# Designing a minibinder against a DUF6973 domain-containing protein

Target, a DUF6973 domain-containing protein: MSALKQYDRLTDAEKDYVKSNPFHVFSIKSAKEKAFEETSREFGKNGRNDASDAFRHCFWSALMARELGYMNAQRFTNAHESSPDNPFMEKKMDLHNNDVGLCIGARGGSDRSLSNACMAALQGGELMIIP

Starting minibinder: SKLEKKRDELLAIFEELFLRAKFIKKNFGKVSEAEIRKFEQDFQAAFKRYSDILAEAAKFPNDPAIRQLVKDVNDGFNSFLSQIIYGN

Modelled complex:
């Protein structure tokens, strides 16, 4: 039995992106793990549609923009949010928070400086949440 | 057939690569850079095998067995990438 046959969480657009950029999956995965770990450290949880979710999207996007460049990271984050099952208001929130993060990451910096910038964006009301 | 054997080999390679990726993550800091580079090389080789299978299958677009074979390799590839990116 293969563990792989029961697991497909990519959107169609994500599949297209990774077929064109197969080695980018390692940077995407590393950024995702860092974003989840940092969110847990800062908030004690990885929530949905709350402040922790807004920070996580911002930081994940910032890390990817630093590693892959603004345009590639934007293509992947748009692809990630493109699921037809993604509720409109959640998609709008996530796209906004991703864009703030993309701009932060495009300027570069250490993991710490990107995390601090995303936290500052949250605290300054620049990130969107659904109360 | 020859193409079916290539499919079966590729799906087995994806399974092996997935297990190796999990091992590398679980043992972060203990796995050498050489082991990581070997994984990346093997992943690149698997992607080429995948692309070659799709290119050969494209010669027979209306053959139901070839269509199923393409579905099998696409399902395996997508599952592998999903596990790499979003798997815990």
């Amino acid at each position: 039995m293969s563990a792989l046959k029961q697991y497909d969480r990519l959107t169609d657009a994500e599949k297209d992106y990774v077929k064109s950029n197969p080695f980018h999956v390692f940077s995407i995965k590393s950024a995702k793990e860092k974003a989840f770990e940092e969110t847990s450290r800062e908030f004690g949880k990885n929530g949905r549609n709350d402040a922790s979710d807004a920070f996580r999207h911002c930081f994940w996007s910032a890390l990817m923009a630093r590693e892959l460049g603004y345009m590639n990271a934007q293509r992947f984050t748009n692809a990630h949010e493109s699921s037809p099952d993604n509720p409109f208001m959640e998609k709008k929130m996530d796209l906004h928070n991703n864009d703030v993060g993309l701009c932060i990451g495009a300027r570069g910096g250490s993991d710490r400086s990107l995390s601090n910038a995303c936290m500052a964006a949250l605290q300054g009301g620049e990130l969107m949440i659904i109360p | 057939s020859k193409l079916e054997k290539k499919r079966d080999e590729l799906l087995a390679i994806f399974e092996e690569l997935f297990l190796r990726a999990k091992f590398i993550k679980k043992n972060f800091g203990k796995v050498s850079e050489a082991e990581i580079r070997k994984f990346e090389q093997d992943f690149q080789a698997a992607f080429k095998r995948y692309s070659d299978i799709l290119a050969e299958a494209a010669k027979f677009p209306n053959d139901p067995a070839i269509r199923q074979l393409v579905k099998d390799v696409n399902d395996g590839f997508n599952s592998f990438l999903s596990q790499i990116i979003y798997g815990n």

All structures and effects described here are model predictions, untested by experiment.

## The ends of binder helices 1 and 3

The first mutant combines A to D at position 21 with F to K at position 28, and is predicted to strengthen binding greatly. Neither original residue holds a steady contact with the target. Now D21, in helix 1, forms a salt bridge with target K29, while K28, in the following loop, just reaches target E37. Complementary charges plausibly explain the gain, although neither mutation can be credited alone. Both enter the parent sequence, on which the next mutant is built.

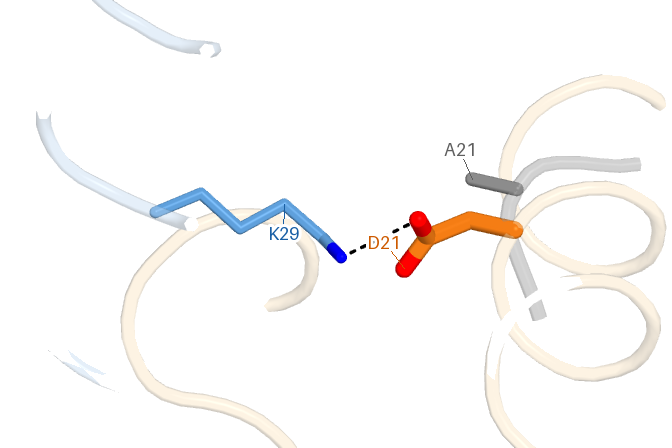
A to D at position 21 beside target K29, with the old side chain gray, the new one orange and the target residue blue. In every panel, a dashed line is a polar contact in that particular model; a bond that most other predictions lack is treated as absent in the text.

L to V at position 81, in helix 3, is strongly favored by the calculation and is kept. Leucine rests against target L10 and V18; valine keeps both and adds target V25. Nearby, binder F77, I84 and I85 gain contacts with target V18, V25 and I28, respectively. The shorter side chain may let the helix settle more snugly onto this hydrophobic patch.

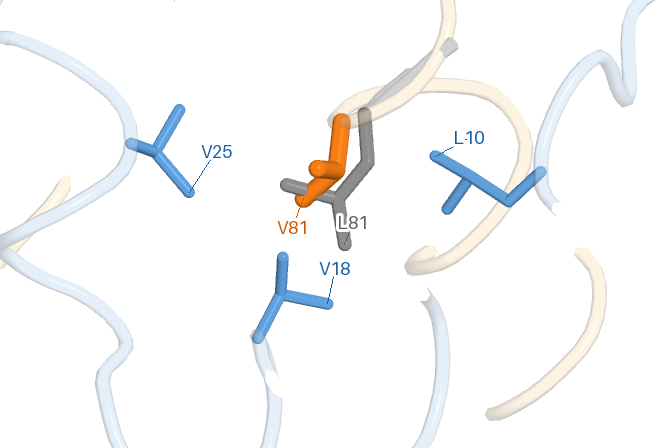
L to V at position 81, with target L10, V18 and V25.

Pairing S to W at position 79 with I to Q at position 84 is predicted to weaken binding, so neither is kept. S79 hydrogen-bonds to the backbone of target L4 and Y7, whereas the bulky tryptophan only grazes target Q6 and D8. Further along helix 3, glutamine trades isoleucine's packing against target V25 and K29 for a hydrogen bond to that lysine. Either mutation could be responsible.

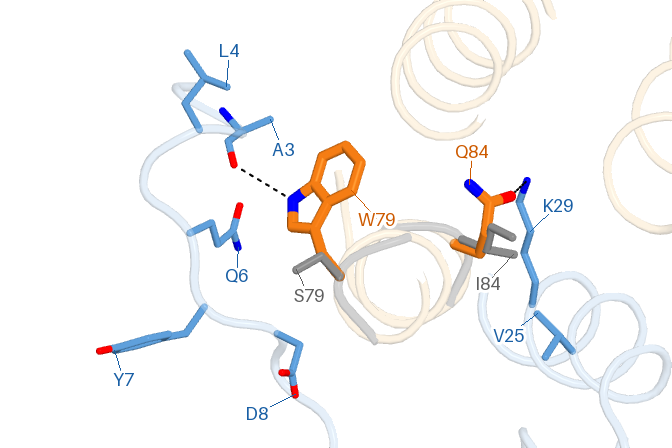
S to W at position 79 and I to Q at position 84, with target residues including L4, Y7, V25 and K29.

## Around target F26, V18 and K29

L to E at position 19, together with E to K at position 40, leaves predicted binding about the same, and the parent sequence stands. In helix 1, only a marginal touch on target A3 disappears at position 19, though binder F14 and E15 also lose contacts. In helix 2, lysine lies against target F26 as glutamate does, suggesting that this contact does not depend on the sign of the charge.

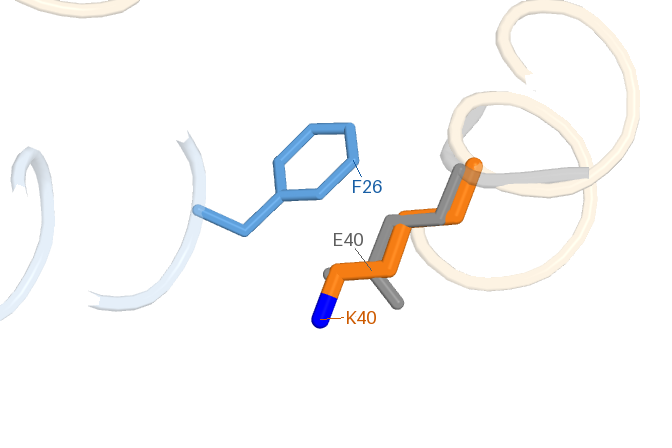
E to K at position 40, with target F26.

With F to Y at position 77, the design is more likely to bind, by the model, and becomes the parent sequence. Phenylalanine in this helix 3 position contacts target V18 and K19. Tyrosine gives up the lysine contact but stays against the valine and hydrogen-bonds to its backbone. The added hydroxyl probably supplies a polar anchor while the ring continues to pack.

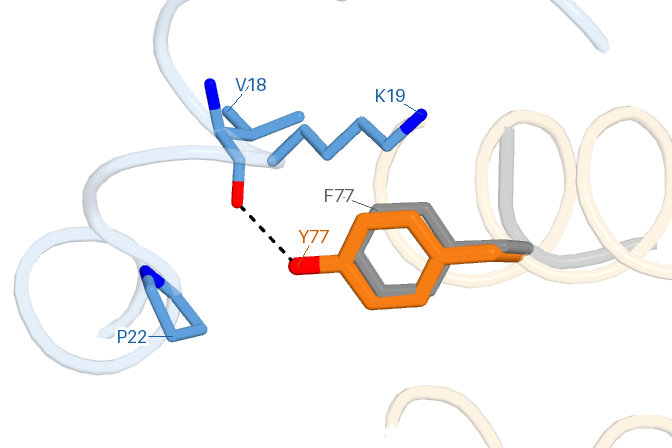
F to Y at position 77, with target V18, K19 and P22.

The calculation disfavors K to E at position 25, in helix 1, and the mutation is dropped. Lysine only brushes target K29 and E33. Glutamate forms a salt bridge with the former but sits close to the negative charge of the latter, and binder S79 loses its hold on target L4. These costs may outweigh the new ion pair.

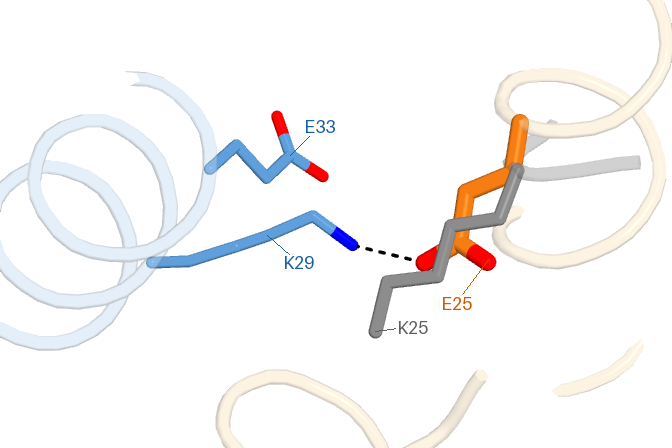
K to E at position 25, with target K29 and E33.

A mutant carrying G to I at position 76 and I to R at position 85 is far less likely to bind, by the model, and is set aside. In the parent sequence, G76 lightly touches target L4 and I85 nestles against target V25 and I28. The mutant cannot be placed reliably on the target, so its contacts are unknown. A charge in a hydrophobic site is one plausible cause, and added bulk at position 76 is another.

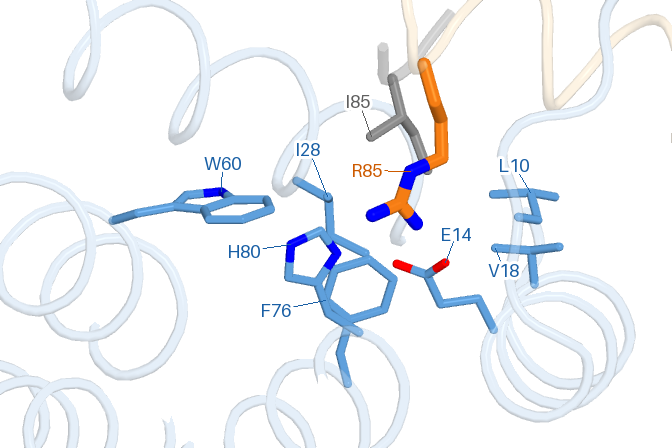
I to R at position 85, laid onto the parent sequence's pose, with target residues including V18, I28, W60 and F76.

## Binder helix 2

Q to F at position 44 makes no appreciable difference to predicted binding and is not adopted. Both side chains lean on target F23, while neighboring binder F43 exchanges its contact with that ring for target V25. The extra aromatic group seems to redistribute packing without improving it.

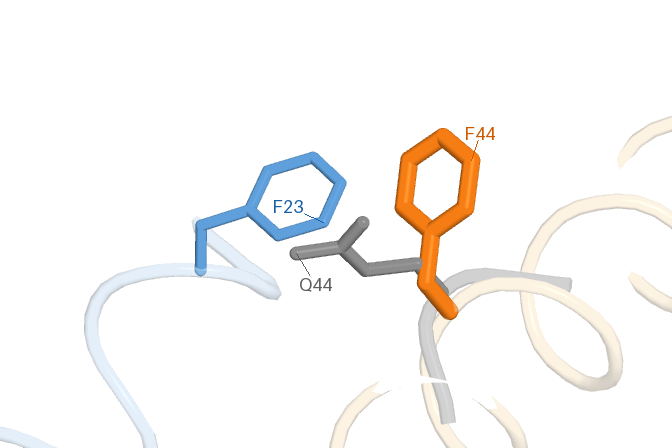
Q to F at position 44, with target F23.

F to W at position 43 is predicted to weaken binding sharply, so phenylalanine stays. It fits against target P22, F23 and F26, whereas tryptophan leaves the first two and lies on target V25 and F26. Binder F39 and I84 also lose their respective contacts with target F26 and V25. The larger ring appears to disturb a closely fitted cluster.

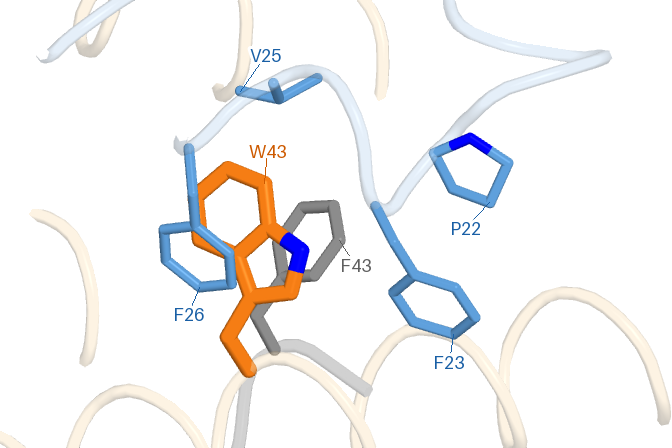
F to W at position 43, with target P22, F23, V25 and F26.

The calculation is indifferent to Q to E at position 44, and the parent sequence is unchanged. Glutamate contacts target F23 just as glutamine does. Since amide, aromatic and acidic side chains fare alike, this position probably makes few chemical demands.

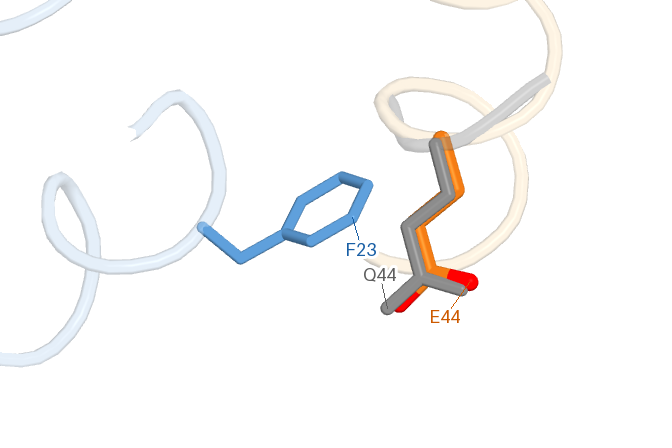
Q to E at position 44, with target F23.

## Binder helix 3 and its tail

N to Y at position 78 is neither favored nor disfavored by the calculation, and asparagine remains. It touches target K15, while tyrosine extends to target L10 and K19 as well. The contacts do not explain why the broader footprint brings no benefit.

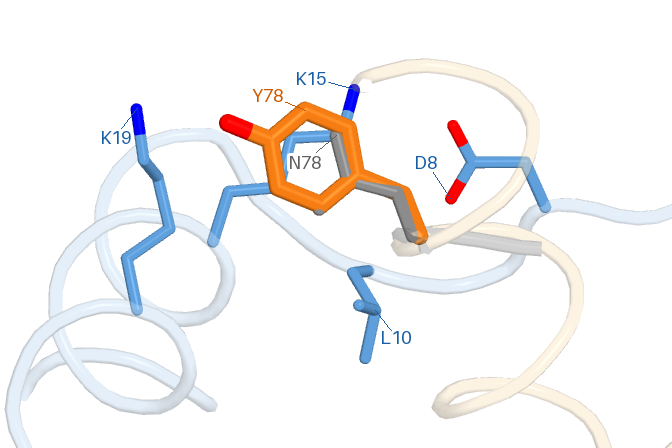
N to Y at position 78, with target D8, L10, K15 and K19.

G to W at position 87, just past helix 3, is heavily disfavored by the calculation and is discarded. Tryptophan packs against target Y7, which glycine scarcely reaches, but binder Y86 loses both its packing and its backbone hydrogen bond with target R9. Glycine's small size and flexibility may be what allows its neighbor to seat properly.

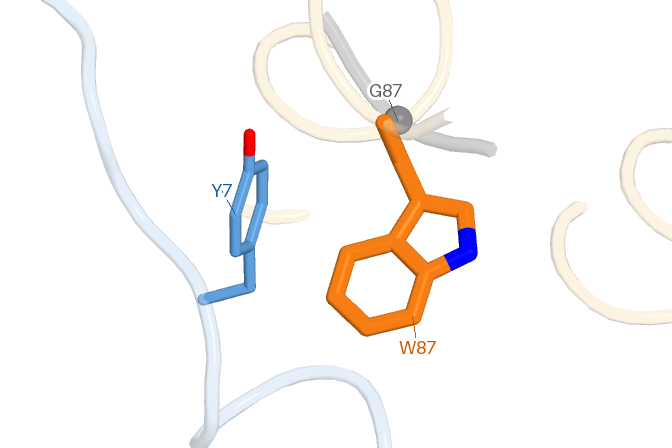
G to W at position 87, with target Y7.

Weaker binding is predicted for Y to H at position 86, so tyrosine is retained. It lies among target R9, L10, E14, K32, W60 and H80, hydrogen-bonding to E14 and H80 in that pocket. Histidine still bonds to target E14 and finds other polar partners, but loses contact with target L10, W60 and H80. The smaller, more polar ring probably fills the pocket less well.

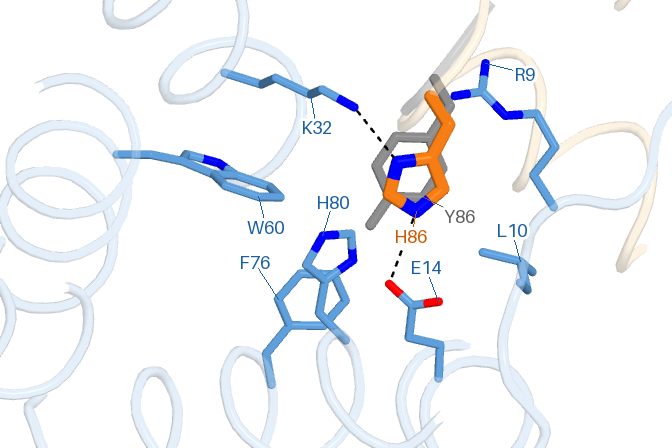
Y to H at position 86, with target residues including R9, L10, E14, K32, W60 and H80.

D to E at position 72 leaves the design about as likely to bind, by the model, and is not carried forward. Neither acid makes a lasting contact with the target, which is consistent with a slightly longer side chain having little effect.

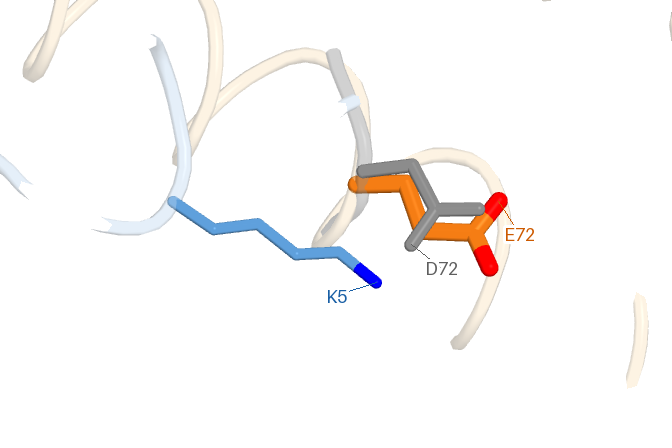
D to E at position 72, with target K5.

S to E at position 79 is predicted to weaken binding, and serine is kept. Glutamate touches target L4, K5 and D8, but replaces serine's hydrogen bonds to the backbone of target L4 and Y7 with a bond to that of target K5. Binder V81 and Q83 also lose packing. Together with the earlier tryptophan mutant, this suggests that a small hydroxyl side chain suits the close approach to the target backbone.

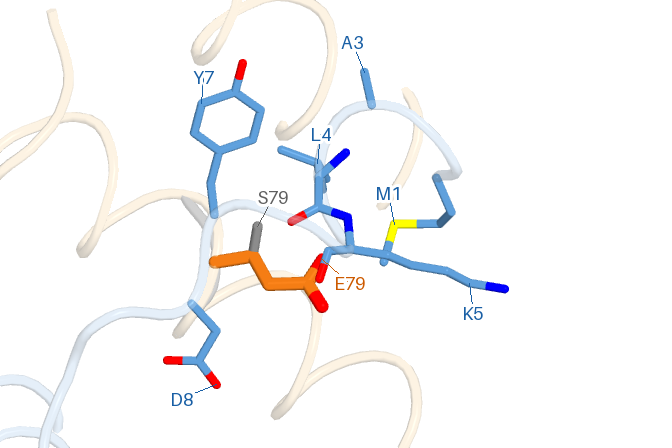
S to E at position 79, with target residues including L4, K5, Y7 and D8.

## The loop after binder helix 1

K to Y at position 28 makes binding less likely, by the model, and is rejected. In the current parent sequence, K28 forms a salt bridge with target E37, which tyrosine merely skims. Losing the positive charge is the likely cause. The salt bridge from binder D21 to target K29, which comes and goes between models, reappears here without rescuing the mutant.

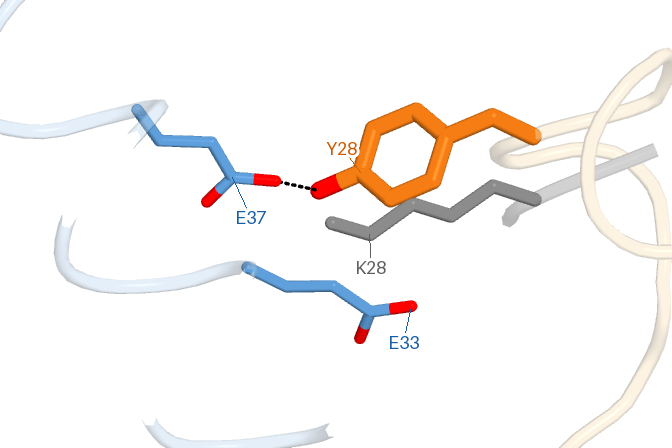
K to Y at position 28, with target E33 and E37.

## The whole interface

The best design overall is: SKLEKKRDELLAIFEELFLRDKFIKKNKGKVSEAEIRKFEQDFQAAFKRYSDILAEAAKFPNDPAIRQLVKDVNDGYNSFVSQIIYGN

It carries A to D at position 21, F to K at position 28, F to Y at position 77 and L to V at position 81. The calculation strongly favors it over the start and models its interface with confidence.

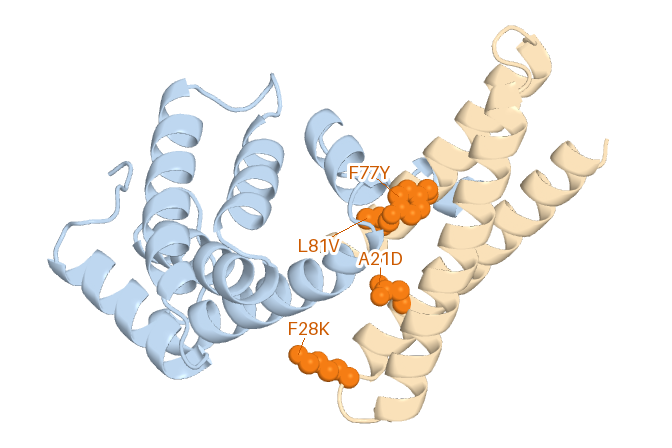
The final complex, with the target pale blue, the binder pale orange and side chains that differ from the start as orange spheres.

The predictions favor a binder anchored through helix 3. That means a small hydrogen-bonding serine at position 79, a compact valine at 81, and tyrosines at 77 and 86 that both pack and hydrogen-bond. Hydrophobic side chains at 84 and 85 also appear suitable, though each is changed only alongside another mutation. Elsewhere on the binder, the model prefers phenylalanine at 43 and a positive charge at 28, facing target E37; an acid at 21 may help.

The predictions argue against larger side chains at binder positions 43, 79 and 87, histidine at 86, an acid at 25 and possibly a charge at 85. Positions 44, 72 and 78 tolerate the substitutions tried without benefit. On this target, a new contact tends to be favored only when the established anchors stay in place.